Replacements in an antibody Fv against a carboxypeptidase-like regulatory domain

The target was a carboxypeptidase-like regulatory domain-containing protein from Algoriphagus.

Target sequence, possibly a single domain of the protein: MDKPTATPIVRGQIINKDASPIIGATVIVEGTTTGTVSDANGFFELDLSLFTKKGVTLMLHYIGKETKSVDLKIIDLPKSLGQIKLKDALLK

Starting Fv, numbered sequentially along the heavy (H:) and light (L:) chains: VH: EVKLVESGGGLVQPGGSLRLACATSGFTFSKYLMSWVRQPPGKALEWLGFIRSKKHGETTEYSASVKGRFTISRDNSQSSLYLQMNTLRAEDSATYYCAREEGGGLQLLDYWGQGTLVTVSA VL: DIVMTQSPSSLAVSAGEKVTMNCKSSQSLTGSDGKLTFLAWYQQKPGQSPKLLIYWASTRQSGVPDRFTGSGSGTDFALTISSVQAEDLAVYYCKQLQYPPTFGGGTKLEIK

Modelled complex:
Amino acid sequence: MDKPTATPIVRGQIINKDASPIIGATVIVEGTTTGTVSDANGFFELDLSLFTKKGVTLMLHYIGKETKSVDLKIIDLPKSLGQIKLKDALLK
Amino acid sequence: EVKLVESGGGLVQPGGSLRLACATSGFTFSKYLMSWVRQPPGKALEWLGFIRSKKHGETTEYSASVKGRFTISRDNSQSSLYLQMNTLRAEDSATYYCAREEGGGLQLLDYWGQGTLVTVSA
Amino acid sequence: DIVMTQSPSSLAVSAGEKVTMNCKSSQSLTGSDGKLTFLAWYQQKPGQSPKLLIYWASTRQSGVPDRFTGSGSGTDFALTISSVQAEDLAVYYCKQLQYPPTFGGGTKLEIK
Repeated sequence: MDKPTATPIVRGQIINKDASPIIGATVIVEGTTTGTVSDANGFFELDLSLFTKKGVTLMLHYIGKETKSVDLKIIDLPKSLGQIKLKDALLK
Repeated sequence: EVKLVESGGGLVQPGGSLRLACATSGFTFSKYLMSWVRQPPGKALEWLGFIRSKKHGETTEYSASVKGRFTISRDNSQSSLYLQMNTLRAEDSATYYCAREEGGGLQLLDYWGQGTLVTVSA
Repeated sequence: DIVMTQSPSSLAVSAGEKVTMNCKSSQSLTGSDGKLTFLAWYQQKPGQSPKLLIYWASTRQSGVPDRFTGSGSGTDFALTISSVQAEDLAVYYCKQLQYPPTFGGGTKLEIK
């Protein structure tokens, strides 16, 4: 199923350790302003059709949480990352 | 040239309703997350909410100060953004701006309209 | 919500002088990996709508003169104007770029 009509979208659900959703988490393609914000149920989707490079790195960010990075290959899209837990950031 | 123009402001009594419009041109409106921001006279800016692009389901998010009273909507065929304001209070008196979000929700408001004044008074 | 505090609330300088204004956040705006800082600066001239000047704390928006410099990370940020010009008369707002976004109270810059 390698038809060229598939849109290169990445999806996921951003959650706390207790599985509650994180609304308003930022998902950014590193080095760009391309991104989105998770919805009330923690879901996001991001269209990567503007990227012709072999891969991109997503940064998942929320206040008080460790920022998480996910490497993606464009050829593997569309793809669901499933549930993505963000850990609390450690204070020093 | 990216252009945003707000309209529909005016004088309204407490408890009343008002509908603001934001007409846009110079960009593909349906691809952008759009925000409303207000500024009471002589005071700081306050973010009110946004509506996601067509591709992201046009879902809305609101600040606590207006949630339940204000509704953001869009008409992609008319390249227009709307703010329905219900149960208006004196503290809602402000200039209301529409603004375009660079990057689909990264809170970077790169283009703003000129604003429309809403005055809520008895 | 993240509270943004700006100082001073107002200042007046002569044209050509260097100006620094400050913004402090109630929580760190820098991601745990240190790569991005979620802060922007807006300029609002009298009678006009705000204009984006700086994002990611230090990146100038297209068309913004290089006399405007943003700096800082974590919770402490500054906007510096290296040689103030008459057209820089404005209120300057910092804004944190996370959900829900919040603005500072502004710093009013006047030119003597």

All structures, and every gain, loss or lack of change described here, came from computation rather than measurement.

The first mutant, L:D33G, gave a large predicted loss relative to the starting design, which remained the parent. In the parent, this CDR-L1 aspartate packed against target T67. The mutant could not be placed on the target with confidence. Glycine has no side chain to offer T67 and makes a backbone more flexible, and either effect may have unsettled the loop.

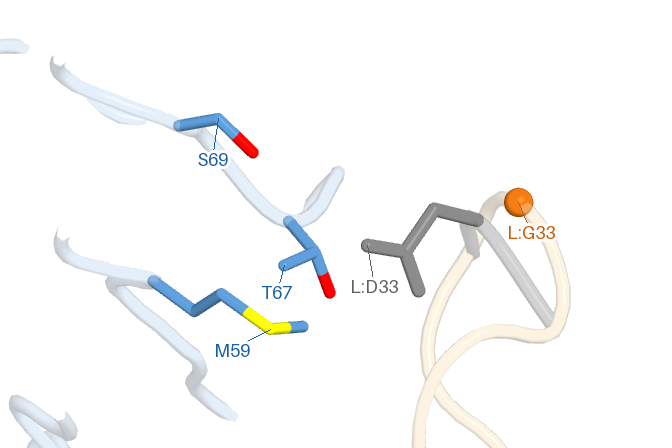
L:D33G near target M59, T67 and S69, with the old side chain in gray, the new one in orange and target residues in blue. Here and below, any dashes link polar atoms that lie close in one sampled model; the description keeps to bonds found in a majority of the models.

With H:R52I, computed binding went down sharply. The CDR-H2 arginine had hydrogen-bonded to the backbone of target V37 and S38 and lain against D39. No reliable complex emerged for the mutant. Isoleucine is short and has no side-chain hydrogen-bond donor, so it probably could not replace arginine along this strand.

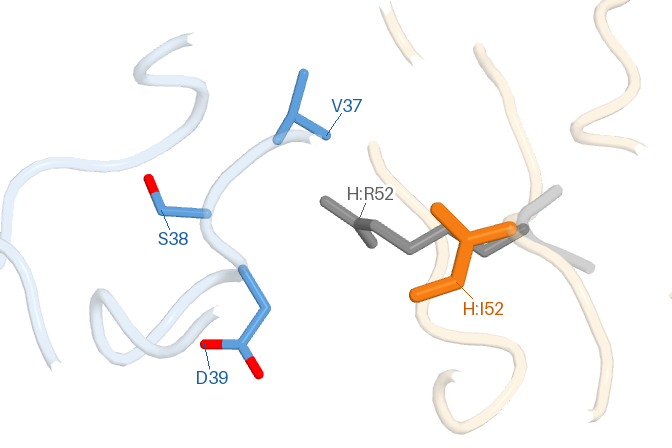
H:R52I beside target V37, S38 and D39.

H:G103F was predicted to be strongly deleterious. In CDR-H3, the glycine had formed a main-chain hydrogen bond with target G35, while the mutant's placement was uncertain. Two backbones that meet so closely leave little space, and a phenyl ring may have prevented their approach.

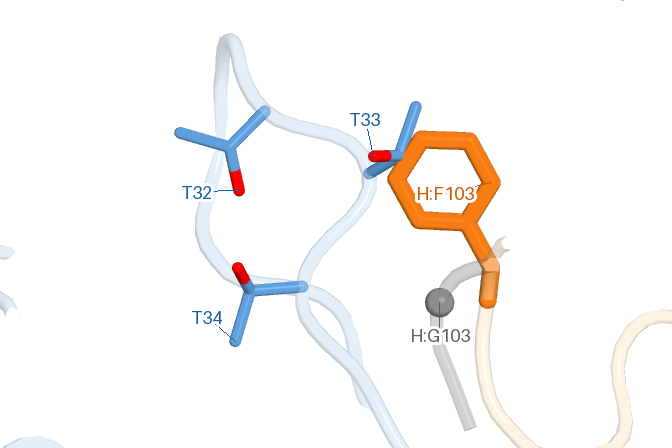
H:G103F laid onto the parent's pose, near target T32, T33 and T34.

L:W56N was computed to be unfavorable. The CDR-L2 tryptophan had rested on target I28, whereas asparagine made no consistent contact with the target. The likely cost was the loss of a broad ring covering a hydrophobic side chain.

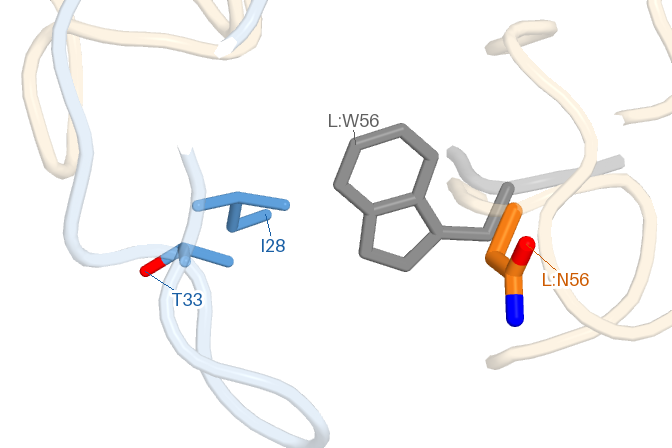
L:W56N with target I28 and T33.

A large predicted loss followed L:G31Y. This CDR-L1 glycine had only grazed target H61 and T67, and the mutant yielded no dependable pose. Having so little contact evidently did not guarantee spare room. Tyrosine may have been too bulky for the gap or for the shape of the loop.

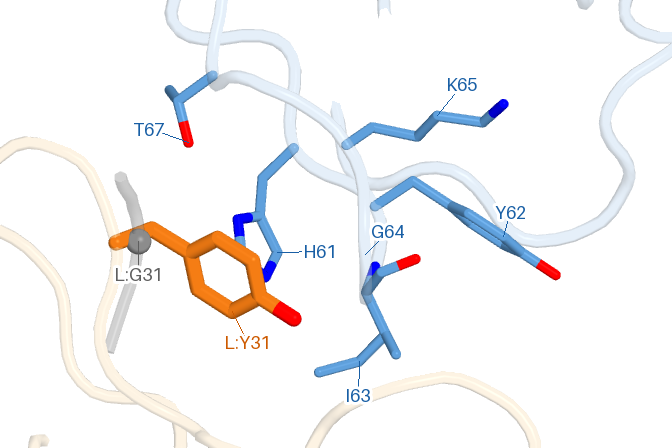
L:G31Y superimposed on the parent's pose, near target H61, Y62, I63, G64, K65 and T67.

For H:R52N + L:S32K + L:F38Y, computed binding fell steeply. Besides the strand contacts of H:R52, the replacements involved two CDR-L1 positions. L:S32 had packed against target E66 and hydrogen-bonded with T67 through both main chain and side chain, and L:F38 had lain against target H61. The mutant's arrangement was unresolved, and the loss could not be assigned to one replacement, although removing the arginine had already been costly by itself.

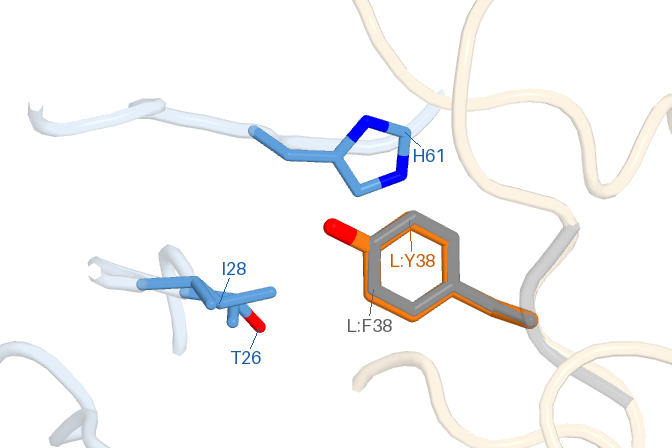
L:F38Y modelled onto the parent's pose, with target T26, I28 and H61.

H:G105Y was predicted to be neutral, and the parent was retained. The CDR-H3 glycine had just brushed target V37, while tyrosine packed against I28, T33 and G35. At the same time, H:E102 lost its hydrogen bond to target T33, and H:L106 lost its packing on I28 and T33. The ring seemed to take over surface its neighbors had already covered, leaving no net benefit.

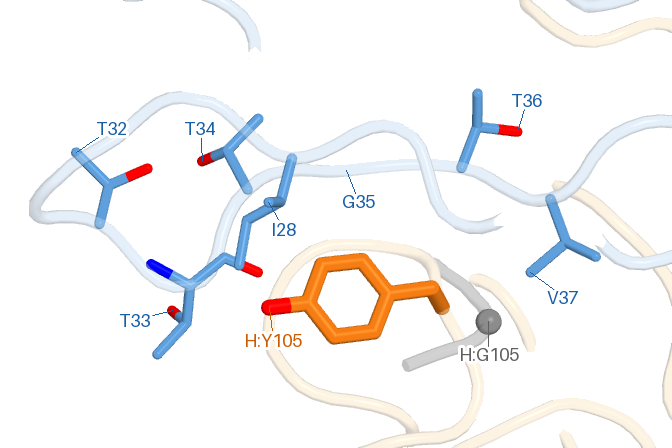
H:G105Y beside target I28 and the stretch from T32 to V37.

The mutant H:R52W + H:E102L + H:G105F was computed to be unfavorable. It removed both the arginine that bonded to the target backbone at V37 and S38 and the glutamate that bonded to target T33, and it put a ring in place of the glycine near V37. No trustworthy pose was obtained. Exchanging polar contacts for hydrophobic bulk was a plausible cause, but the individual effects were not separated.

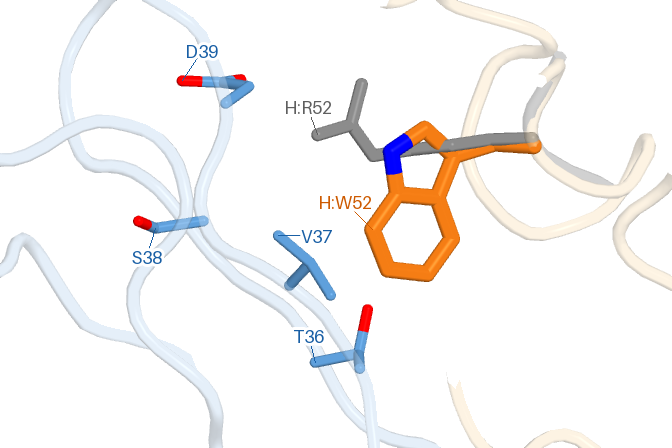
H:R52W laid onto the parent's pose, along target T36, V37, S38 and D39.

L:S32N + L:D33G + L:Q98L was predicted to be highly deleterious. In the parent, L:S32 and L:D33 engaged target T67, and L:Q98 in CDR-L3 packed against target H61 and I63, hydrogen-bonding to the former and to the backbone of the latter. The mutant had no well-defined placement. Leucine cannot make the glutamine's hydrogen bonds, but L:D33G alone had produced a large loss, so little could be concluded about the other two replacements.

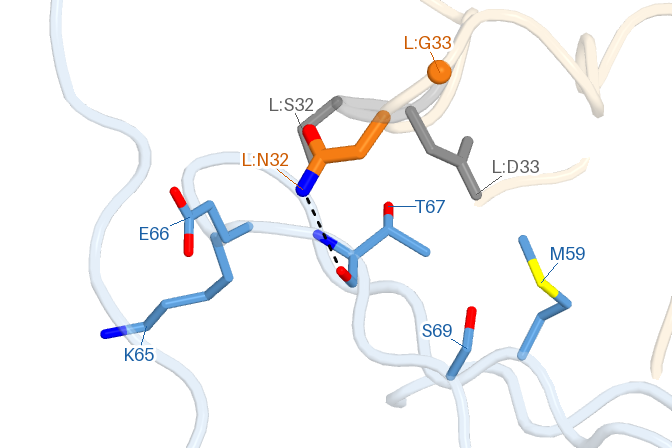
L:S32N and L:D33G near target M59, K65, E66, T67 and S69.

With H:K55N, computed binding went up, and the mutant became the parent. The CDR-H2 lysine had formed a salt bridge with target D47. Asparagine instead hydrogen-bonded to D47 and packed against it. Elsewhere, L:F38 gained contact with target T26, and framework residue H:E61 lost contact with I23. A short amide may have fitted beside the aspartate better than a long, flexible lysine, since a salt bridge at a protein surface often repays little of the cost of shedding water.

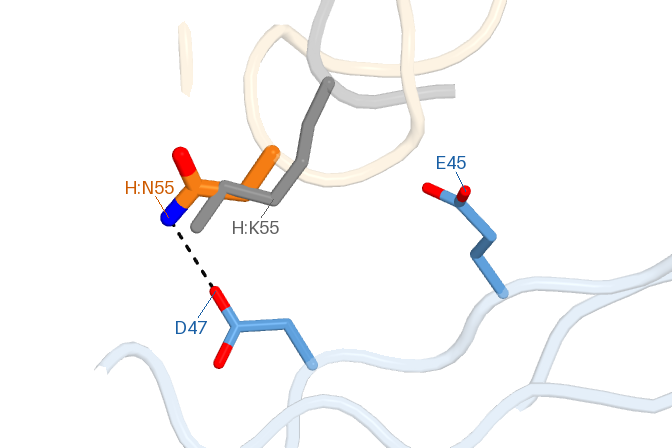
H:K55N with target E45 and D47.

L:G31S + L:D33N + L:L36Y was predicted to be beneficial, and all three CDR-L1 replacements were carried forward. L:S31 remained at the fringe of target H61 and T67, and L:N33 packed against T67 as aspartate had. L:L36 had by then only skimmed target I28, whereas L:Y36 packed on M59. L:F38 also gained contact with M59, and L:K35 lost it. Aromatic rings suit the polarizable side chain of methionine, and removing the aspartate's charge might have helped near target E66, but no mutant isolated either effect. Serine was accommodated at L:31 in this combination, consistent with size having been the difficulty for tyrosine.

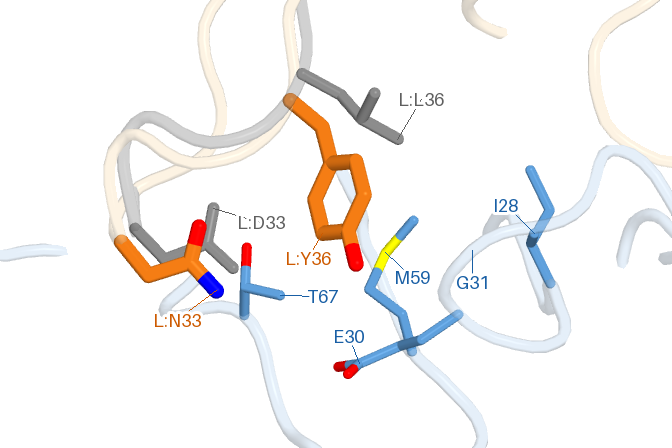
L:L36Y and L:D33N with target I28, E30, G31, M59 and T67.

L:F38L brought a large predicted loss. The phenylalanine had lain against both target M59 and H61, and with leucine the complex could no longer be modelled confidently. Leucine is hydrophobic too, which suggested that the reach and flat face of the ring mattered here.

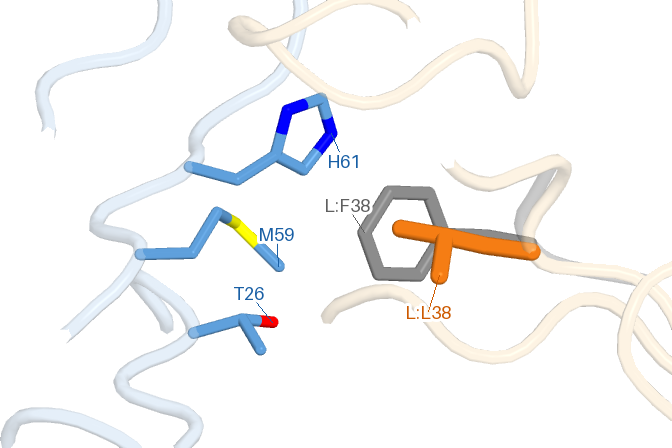
L:F38L overlaid on the parent's pose, near target T26, M59 and H61.

Computed binding went down with H:G103T. The main-chain hydrogen bond from this position to target G35 disappeared, and threonine made only glancing contact with T33, T34 and G35. H:L106 gained packing on target G35 and L:Y36 on I28, while L:S32 lost its packing on E66. Together with the larger loss for phenylalanine, this suggested that even a modest side chain interfered with the meeting of the backbones.

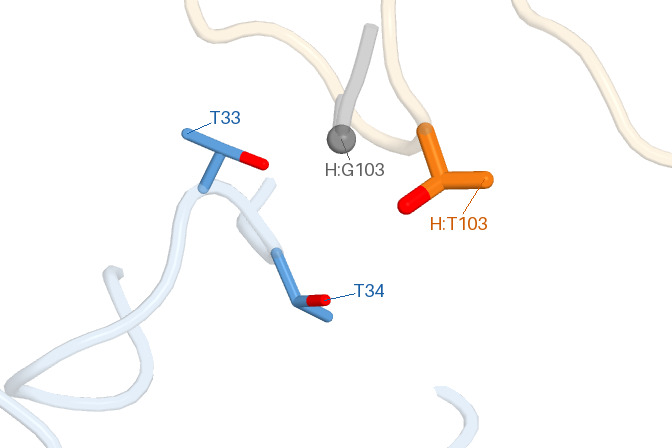
H:G103T beside target T33 and T34.

H:N55H + H:G104L + L:Y55E was computed to be very unfavorable. The Fv took a different pose, in which H:H55 merely grazed target A40 and the asparagine's contacts with D47 were gone. H:G104 had lightly touched target T33, G35 and T36, whereas leucine packed on I28 and G35 and hydrogen-bonded to T26 through its backbone. Framework residue L:Y55 had rested on target T33, but glutamate found no stable partner. The leucine's new contacts belonged to an arrangement that fared worse overall, and which replacement caused the shift was unclear.

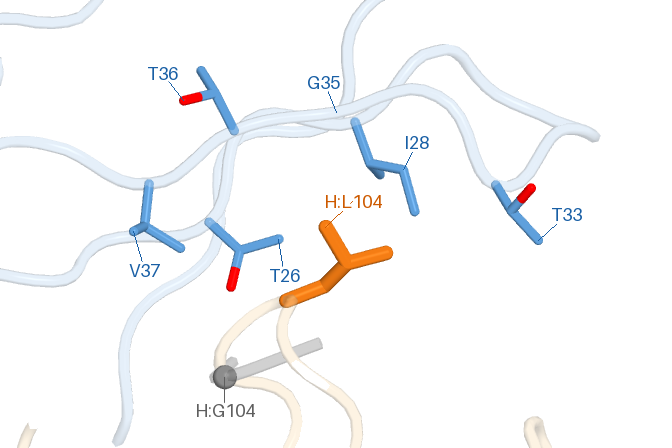
H:G104L with the parent laid onto the mutant's pose, among target T26, I28, T33, G35, T36 and V37.

There was a predicted loss for H:H56N + L:S32G + L:Y99F. In the parent, H:H56 of CDR-H2 packed on target L46 and hydrogen-bonded to the D47 backbone, while asparagine scarcely reached T36, E45 and L46. L:G32 kept the main-chain bond to target T67 but lost the serine's hydroxyl bonds and its packing on E66. In CDR-L3, L:F99 covered target I23 and G24 as tyrosine had. Elsewhere, H:G105 lost the main-chain bond it had acquired with target G35, H:E102 regained its bond to T33, and H:L106 and L:Y36 picked up packing on G35 and I28, respectively. The histidine and serine replacements seemed the likelier causes, though neither was tested alone.

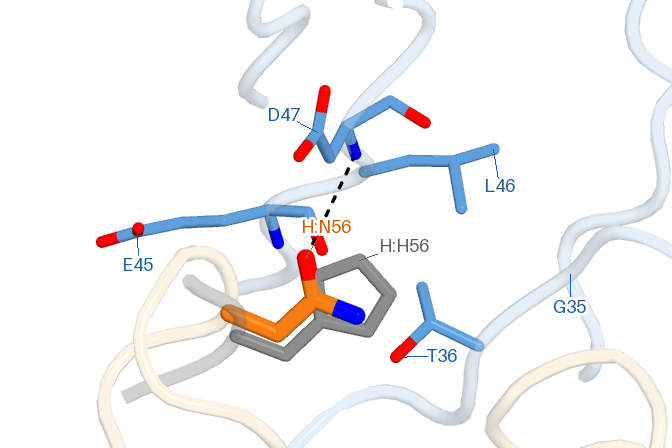
H:H56N near target G35, T36, E45, L46 and D47.

H:L33M was computed to be favorable and gave the next parent. The CDR-H1 leucine had made no persistent contact with the target, and methionine only just reached target T36. So faint a contact did not explain the gain. The unbranched side chain may have settled better among the neighboring loops.

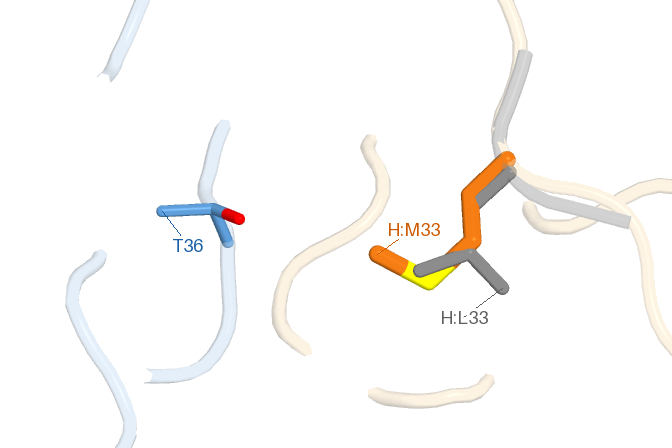
H:L33M next to target T36.

L:F38W was predicted to be deleterious and was not retained. Tryptophan kept the packing on target M59 and H61, extended it to T26 and I28, and added a hydrogen bond to H61. The contacts therefore did not account for the loss, although the larger ring might have strained its surroundings. Phenylalanine had fared better than both a smaller and a larger replacement.

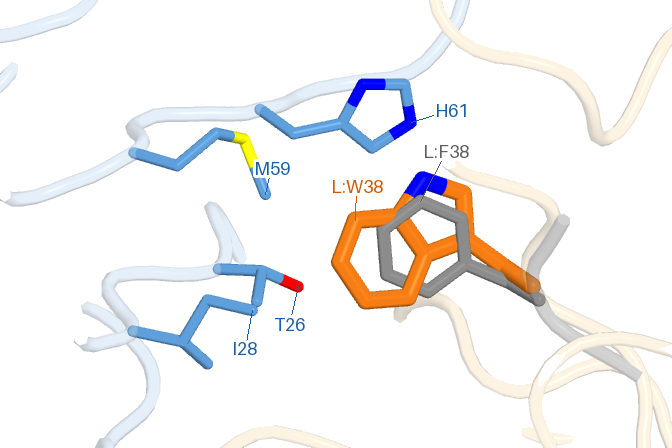
L:F38W with target T26, I28, M59 and H61.

The best design overall carried H:L33M + H:K55N + L:G31S + L:D33N + L:L36Y. Its predicted binding was far better than that of the starting Fv, and its interface was modelled with confidence.

Final Fv: VH: EVKLVESGGGLVQPGGSLRLACATSGFTFSKYMMSWVRQPPGKALEWLGFIRSKNHGETTEYSASVKGRFTISRDNSQSSLYLQMNTLRAEDSATYYCAREEGGGLQLLDYWGQGTLVTVSA VL: DIVMTQSPSSLAVSAGEKVTMNCKSSQSLTSSNGKYTFLAWYQQKPGQSPKLLIYWASTRQSGVPDRFTGSGSGTDFALTISSVQAEDLAVYYCKQLQYPPTFGGGTKLEIK

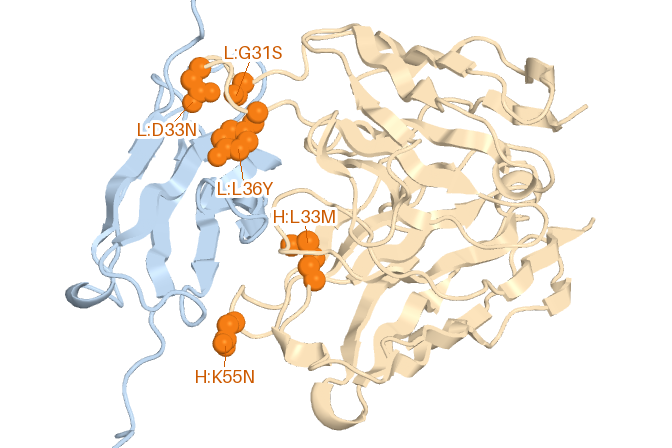
The whole final complex, with the target in pale blue, the Fv in pale orange and the side chains that differ from the start as orange spheres.

On the heavy chain, the predictions favored close contact with the target backbone from G35 to S38. That meant arginine at H:52 to bond with V37 and S38, and glycine at H:103 to approach G35. H:G105 also bonded to G35, although tyrosine there had been neutral in the starting design. At target D47, asparagine was preferred to lysine at H:55, alongside H:H56, which packed on the same strand. Methionine was favored over leucine at H:33 for reasons that remained unclear.

On the light chain, the predictions favored aromatic coverage with small polar residues at the edge. Phenylalanine at L:38 suited target M59 and H61, with L:Y36 also on M59. Tryptophan was preferred at L:56, which finally rested on target T32 and T33, while H:L106 covered I28. The loop facing target T67 fared best with L:S31, L:S32 and L:N33. L:K35 paired with target E30, L:Q98 bonded to H61, and L:Y99 covered I23 and G24, though their separate importance was not established.

The predictions argued against removing H:R52, adding a side chain at H:103, shrinking L:W56, resizing L:F38, and placing a large ring at L:31 or glycine at L:33. Extra contacts alone were a poor guide, since the modelled gains came from modest replacements that preserved the main backbone hydrogen bonds and aromatic packing.